# Nanobody designs against Immunity protein 8

The target is Immunity protein 8 of a polymorphic toxin system from Gammaproteobacteria.

Target sequence: MYARVKNIMSPDLDYGSFPDDPENCCVLIEVEIGPSESKGAEVFSFEVVTPAVVKSLPAPSWLRGYLLLPEFSWAGIEEAVNNLVAQCTGSDWGEVSNKLSRTLGWEFEGYEPHAT

Starting nanobody, numbered sequentially along the chain: QVQLVESGGGVVQTGDSLMLSCTVSGHTSLRRPMGWFRQTPRKQREFVAAISSLGGSTIYGNSVKGRFTVSRDNAKNMVYLRMNSLKPEDTAVYFCAVRLRFLGGHRIGEFKFYWGQGTQVTVSS

Here is the predicted structure of the unmutated complex.
């Protein structure tokens, strides 16, 4: 099974626009990803961060769910997400979504008790 | 500020059906997964069901698979739990919950659950 990006958006920024300072930003990105052969999708998320923002994070910190870009770019986001999704294959959607969740925030994360 | 209000609880008999509702307010565009949890007399909150942001995917706790159905109406900001074939073991306070991004805080560990006050379901044998 192959997955495909169905939509990329941000609740904080209109698609195609830029943050006030593209070299110093942290932007939540939501992506709709689903099986290539069907219309269904689930939502995955991550934060686009620039080096200036990473420097200001509390330290020490473990980092997952960030995409580091030198500056904010919808094209850079699109390329990074498409490359990740292309590598996440499996026998069913459960396997594919589990692989995506190693890097991205899966929308169901934290709901089941084993994830605590 | 999001508010969650559960309704539809009550006292029913083994084998009955019941539908719970959750009204979500204080957020104009709630595109988030919604969950149902329950707390039994034994104190620990148990995962019951969740429905995806878009409504196309659902997950269920093992004890309720095949008996319970979660659904949502995003136009009304409503989430539902249809409970069929109820058993005494289903007796609990049922909570609607959403995991939201905490704005203005540190990014790591920033998602938090927001809970309703709960609605009591009691299943008599």
């Amino acid at each position: 099974m192959y997955a495909r990006v169905k939509n990329i958006m941000s609740p904080d920024l209109d698609y195609g626009s830029f943050p006030d300072d593209p070299e110093n930003c942290c932007v939540l990105i939501e992506v709709e990803i689903g099986p290539s052969e069907s219309k269904g999708a689930e939502v995955f998320s991550f934060e686009v961060v620039t080096p200036a923002v990473v420097k200001s994070l509390p330290a020490p910190s473990w980092l997952r769910g960030y995409l580091l870009l030198p500056e904010f770019s919808w094209a850079g986001i699109e390329e990074a997400v498409n490359n990740l999704v292309a590598q996440c294959t499996g026998s069913d959607w459960g396997e594919v979504s589990n692989k995506l969740s190693r890097t991205l925030g899966w929308e169901f994360e934290g709901y089941e008790p084993h994830a605590t | 500020q999001v508010q969650l209000v559960e309704s539809g609880g009550g006292v029913v008999q083994t084998g009955d059906s019941l539908m719970l509702s959750c009204t979500v307010s204080g957020h104009t565009s709630l595109r988030r997964p919604m969950g149902w949890f329950r707390q039994t007399p034994r104190k620990q909150r148990e995962f019951v069901a969740a429905i995806s942001s878009l409504g196309g995917s659902t997950i269920y706790g093992n004890s309720v698979k095949g008996r319970f159905t979660v659904s949502r109406d995003n136009a009304k900001n409503m989430v539902y739990l249809r409970m069929n074939s109820l058993k005494p073991e289903d007796t609990a306070v049922y909570f609607c919950a959403v995991r939201l991004r905490f704005l203005g805080g540190h990014r790591i560990g920033e998602f938090k659950f927001y809970w309703g006050q709960g609605t009591q379901v009691t299943v008599s044998s």

All structures and effects on binding here are computed, and none is measured.

1. The Arg32→Tyr, Ser52→Val form of the binder is predicted to grip the target far less tightly than the starting design. Originally, Ser52 in CDR2 rests against target Phe108, while Arg32 in CDR1 only grazes target Glu30. The candidate cannot be placed reliably on the target. Branched valine may crowd the phenyl ring, but either substitution could be responsible.

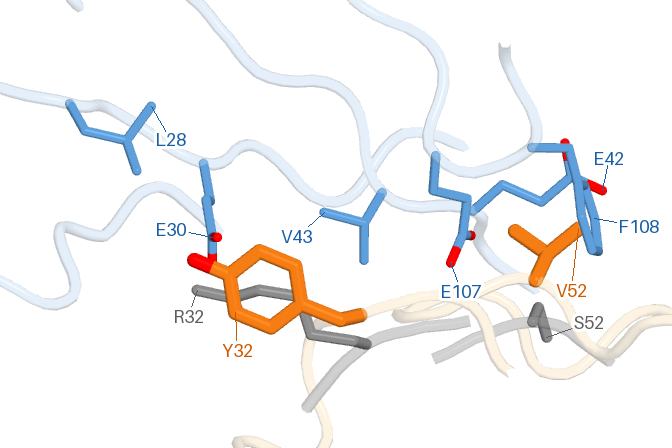
Ser52→Val and Arg32→Tyr overlaid on the earlier pose, with old side chains gray, new ones orange and target residues, including Glu30 and Phe108, blue. Throughout, dashed lines are the polar contacts of just the one model drawn; only those that persist from model to model count as bonds in the text.

2. In the Ala50→Tyr, Arg107→Lys variant, predicted recognition of the target is far poorer. Ala50 in CDR2 normally fits against target Phe108 and Tyr111, and Arg107 in CDR3 lies along target Glu47. No dependable binding arrangement emerges. Lysine keeps the positive charge, so the likelier culprit is a bulky ring replacing a methyl group.

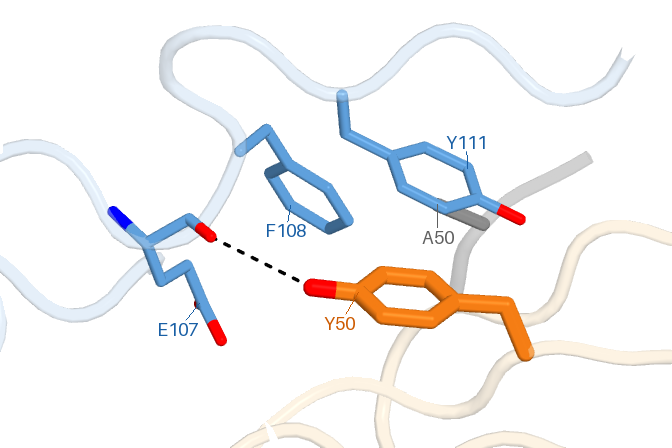
Ala50→Tyr beside target Glu107, Phe108 and Tyr111.

3. Under Pro33→Lys and Ser52→Asn, the interface is expected to become much weaker. Pro33 in CDR1 touches target Glu107, Phe108 and Tyr111, and its backbone hydrogen-bonds to that tyrosine. Both substitutions put longer polar side chains beside the aromatic pair, which may not accommodate them, though the candidate's placement is uncertain.

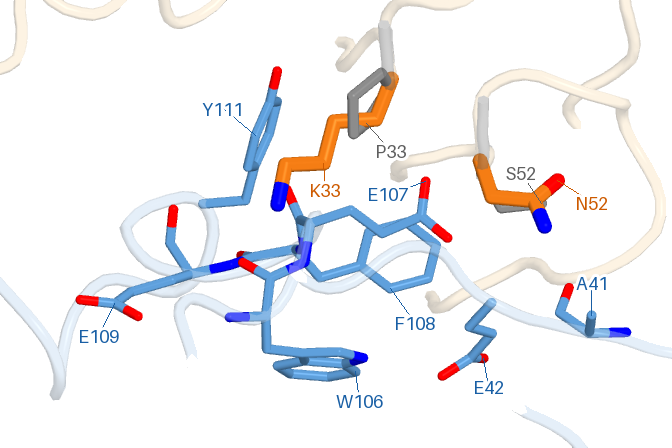
Pro33→Lys and Ser52→Asn on the earlier pose, near target Glu107, Phe108 and Tyr111.

4. With Arg31→His, Pro33→Asn, Ser52→Asp and Ser53→Asp, the binder's modelled grip is far looser. Beforehand, Arg31 has no lasting contact, and Ser53 brushes target Val43 and Glu107. Two new carboxylates near an acidic surface could be repelled, but without a trustworthy structure that remains a guess.

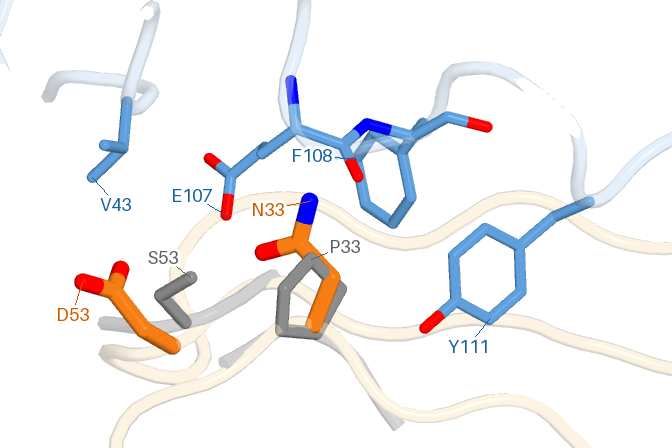
Pro33→Asn and Ser53→Asp on the earlier pose, with target Val43, Glu107, Phe108 and Tyr111.

5. In the Arg31→Phe, Pro33→Ser, Gly35→Tyr, Ile108→Val variant, computed recognition is much poorer. Gly35 in CDR1 lies just within reach of target Tyr111, and Ile108 in CDR3 skims target Leu63 and Tyr66. A ring replacing glycine might take space that target Tyr111 needs, although no credible complex is available to check this.

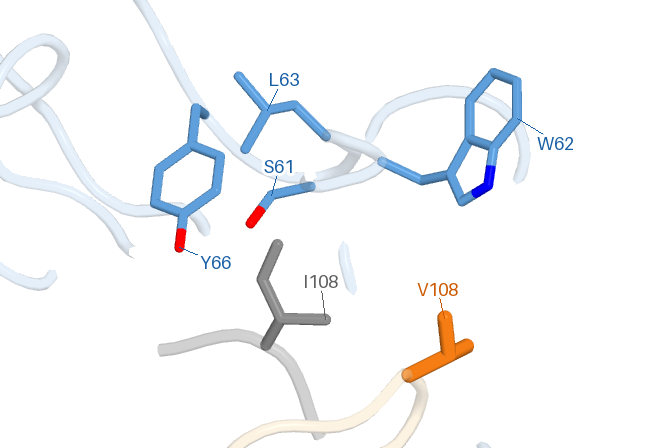
Ile108→Val on the earlier pose, near target Leu63 and Tyr66.

6. Under Ser53→Arg alone, the predicted interface becomes far weaker. Where serine makes only faint contacts, this CDR2 arginine forms salt bridges with target Glu30 and Glu32, but neighbouring binder Ser52 loses its contact with target Phe108. The close fit against that ring appears to matter more than the added charge pairing.

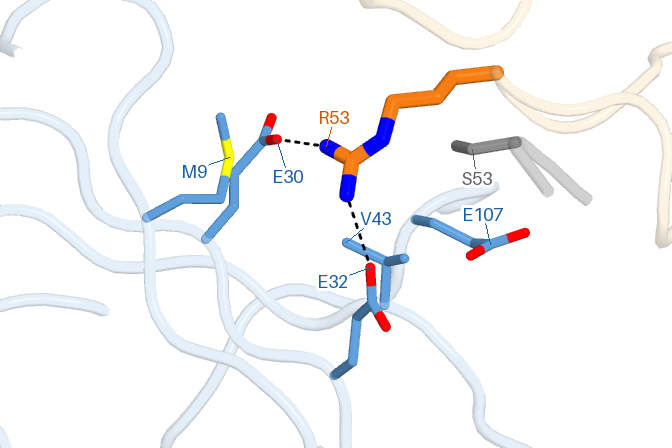
Ser53→Arg among target Glu30, Glu32, Val43 and Glu107.

7. The Arg31→Tyr, Arg99→Lys form is predicted to hold the target less tightly. Tyr31 gains only a glancing contact with target Pro11. In CDR3, Lys99 keeps arginine's hydrogen bond to the target Glu109 backbone and still touches target Tyr111, but loses the packing against the former and the backbone hydrogen bond to the latter. The binder shifts, parting Pro33 from target Glu107. Neither substitution can be blamed separately.

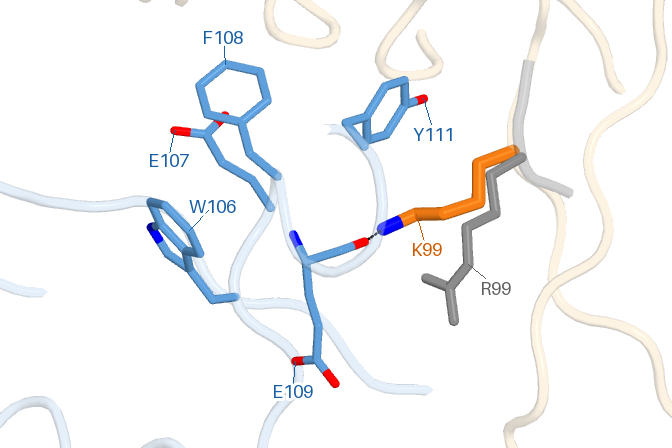
Arg99→Lys near target Glu109 and Tyr111, with the old binder overlaid on the new pose.

8. In the Ile51→Leu, Ser52→Asp, Leu54→Gly, Phe113→Tyr variant, recognition is expected to be far poorer. In the running best, Phe113 in CDR3 leans on target Gly110 and Tyr111, while Ile51 and Leu54 lightly touch target Phe108 and Glu32, respectively. The candidate finds no convincing position. A charge beside target Phe108, a looser CDR2 or the added hydroxyl could each contribute.

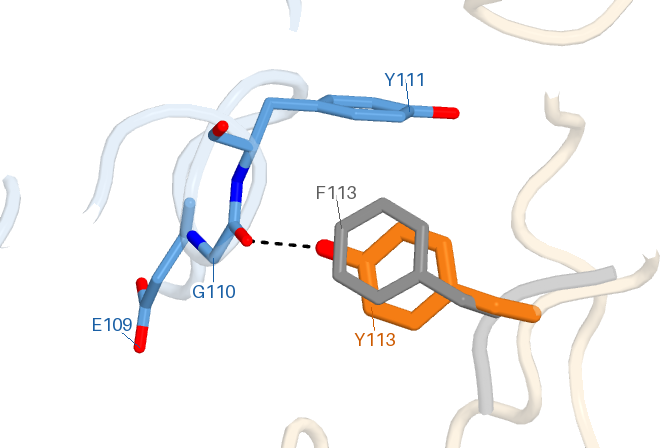
Phe113→Tyr beside target Glu109, Gly110 and Tyr111.

9. Under Leu54→Met and Arg101→Lys, the modelled interface becomes weaker. Met54 reaches target Pro11. In CDR3, Lys101 lies against target Glu47 and Tyr66 but lacks arginine's salt bridge to that glutamate. The binder moves, gaining hydrogen bonds to the target backbone while Pro33 leaves target Glu107. These mixed changes point to no single cause.

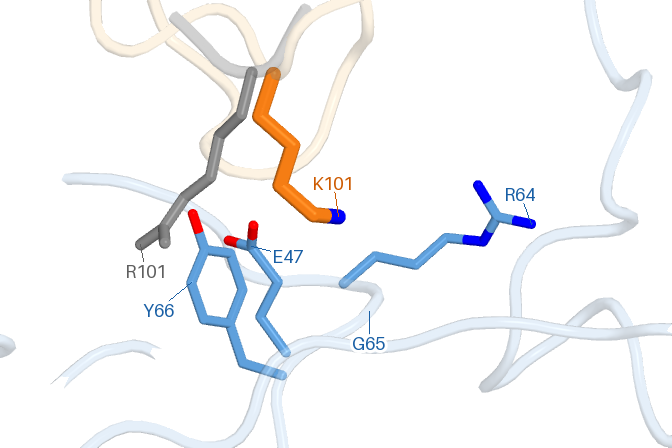
Arg101→Lys near target Glu47 and Tyr66, with the old binder overlaid on the new pose.

10. The Met34→Ile, Gly56→Ser, Arg101→Tyr, Ile108→Leu form is predicted to grip more tightly and becomes the running best. Ser56 in CDR2 hydrogen-bonds to the backbone of target Ala41, where glycine has no stable contact. Binder position 34 remains marginal to target Tyr111. In the shifted pose, neither Tyr101 nor Leu108 touches the target consistently, so the salt bridge to target Glu47 is dispensable here. The serine hydroxyl may explain the gain, but its effect is not isolated.

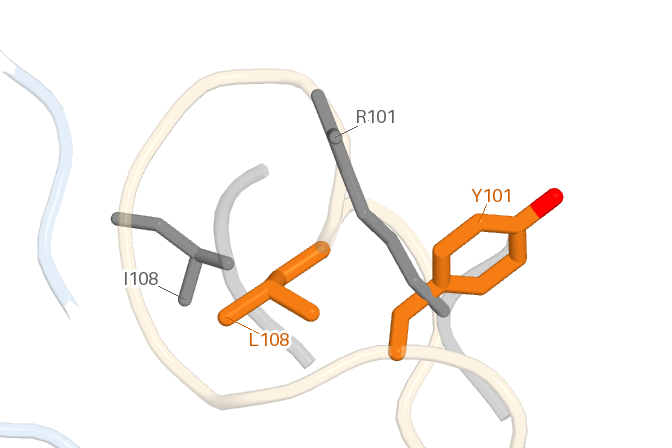
Ile108→Leu and Arg101→Tyr, with the old binder overlaid on the new pose and no target residue close enough to draw.

11. In the Ala50→Phe, Gly104→Tyr variant, predicted recognition is far poorer than in the new running best. Ala50 sits against target Phe108, and Gly104 in CDR3 grazes target Glu47, Arg64 and Gly65. The candidate has no well-defined bound position. Either new ring may be too large for its site.

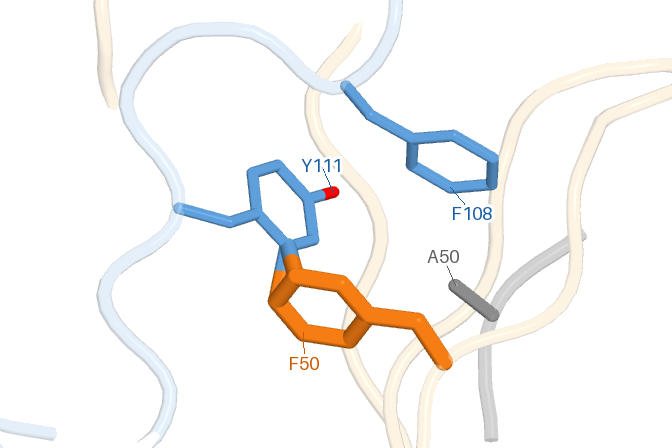
Ala50→Phe beside target Phe108 and Tyr111.

12. Under Pro33→Ala and Arg99→Lys, the computed interface becomes stronger, and both substitutions are kept. Ala33 preserves proline's contacts. Lys99 hydrogen-bonds to the backbone of target Trp106 and Glu107 as well as Glu109, and retains its own backbone bond to target Tyr111. Binder Ala50 also regains contact with that tyrosine. An ammonium group suits a cluster of backbone carbonyls, but the same lysine appears in the weaker candidate 7, so any benefit probably depends on its surroundings.

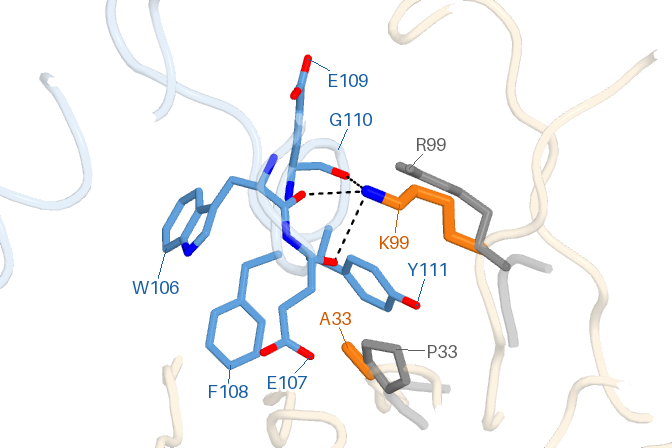
Arg99→Lys and Pro33→Ala along the target loop from Trp106 to Tyr111.

13. The Ala50→Leu, His106→Trp form is expected to grip much less tightly. In the running best, His106 in CDR3 nestles against target Leu28 and Glu47. Both side chains grow, and the candidate cannot be positioned with any certainty. Every enlargement of binder Ala50 tried has accompanied a large predicted loss, suggesting little room there, although each comes with a second substitution.

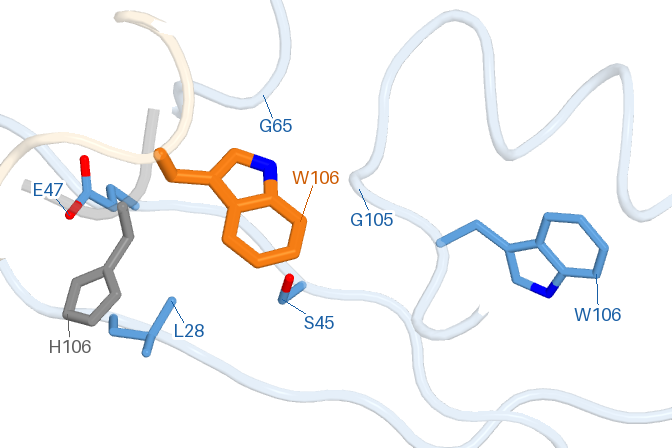
His106→Trp near target Leu28, Ser45 and Glu47.

14. In the Phe111→Trp variant, modelled recognition is better, and this candidate becomes the running best. The CDR3 phenylalanine only skims target Glu109 and Gly110, whereas the larger indole reaches Leu28 on a target strand. The binder shifts, and Tyr101 now meets target Leu28 and hydrogen-bonds to target Glu47, while binder Ala50 and Leu108 give up some contacts. The gain belongs to this substitution, plausibly through both hydrophobic contact and the repositioning.

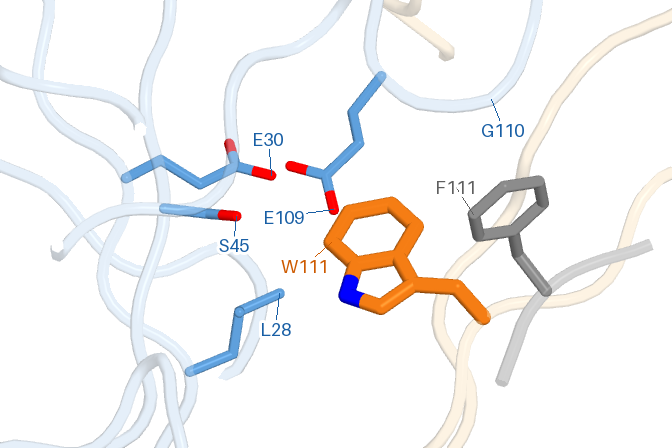
Phe111→Trp with target Leu28, Glu109 and Gly110.

15. Under Ser57→Asn, the interface is predicted to become weaker. Either residue at this CDR2 position hydrogen-bonds to target Glu42 and lies against both it and target Phe108. The contacts do not explain the loss.

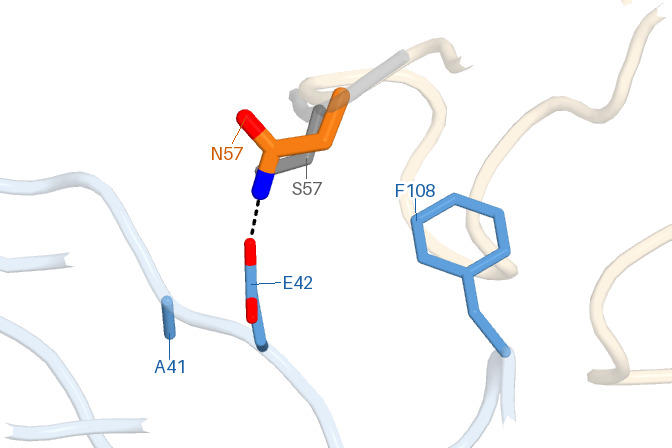
Ser57→Asn beside target Ala41, Glu42 and Phe108.

16. With Ile51→Val, Ala97→Val, Val98→Gly and Phe113→Ile, the binder's computed grip is looser. Binder positions 51 and 98 stay peripheral, and Val97 in CDR3 gains a backbone hydrogen bond to target Tyr111, but Ile113 loses phenylalanine's hold on target Gly110 and Tyr111. Binder Arg32 trades its salt bridge with target Glu30 for other contacts, and hydrogen bonds to target Ala41 and Glu109 disappear. The missing ring is a plausible but unproven cause.

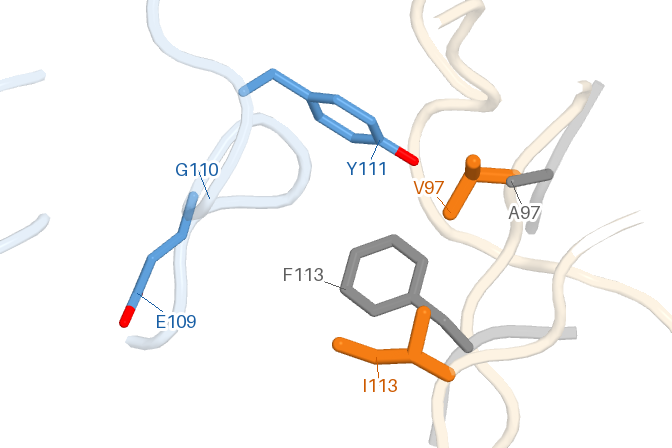
Phe113→Ile and Ala97→Val near target Glu109, Gly110 and Tyr111.

The best design is candidate 14, which carries Pro33→Ala, Met34→Ile, Gly56→Ser, Arg99→Lys, Arg101→Tyr, Ile108→Leu and Phe111→Trp. It is predicted to bind far better than the starting design, and its interface is modelled with confidence.

Final sequence: QVQLVESGGGVVQTGDSLMLSCTVSGHTSLRRAIGWFRQTPRKQREFVAAISSLGSSTIYGNSVKGRFTVSRDNAKNMVYLRMNSLKPEDTAVYFCAVKLYFLGGHRLGEWKFYWGQGTQVTVSS

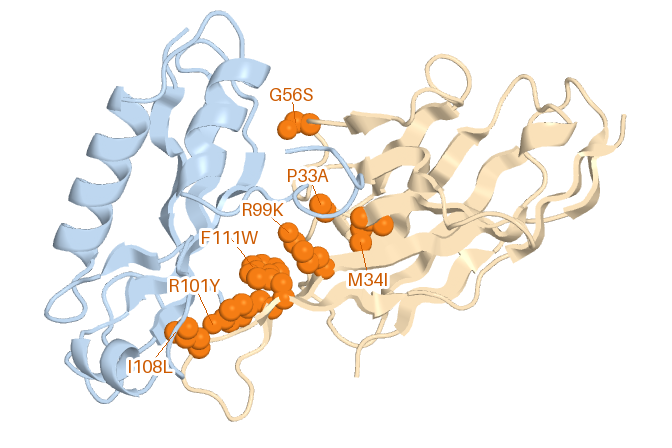
The final complex, with the target pale blue, the binder pale orange and side chains that differ from the start as orange spheres.

The predictions favor a binder that fits closely around target Phe108 and Tyr111. Small residues at binder positions 33, 50, 52 and 57, together with Ile59, meet the phenylalanine. The binder's aromatic Phe37 and Phe47 in the framework and Phe113 in CDR3 surround the tyrosine. Binder Lys99, in the company of Ala33, suits the backbone of this target loop.

Around that core, the predictions favor small hydrogen-bonding serines at binder positions 53, 56 and 57, facing target Glu107, Ala41 and Glu42, respectively. Binder Trp111 and Tyr101 provide aromatic cover for target Leu28, binder Leu108 meets hydrophobic target Leu57 and Tyr66, and binder Arg32 pairs with target Glu30.

The clearest substitutions to avoid are Ser53→Arg and Ser57→Asn, each tested alone. Combined substitutions also argue against enlarging binder positions 50 and 52, putting polar residues at 33 or acidic ones in CDR2, and removing the ring at 113. Although the target surface is acidic, the predictions do not reward extra salt bridges that come with a poorer fit around its aromatic pair.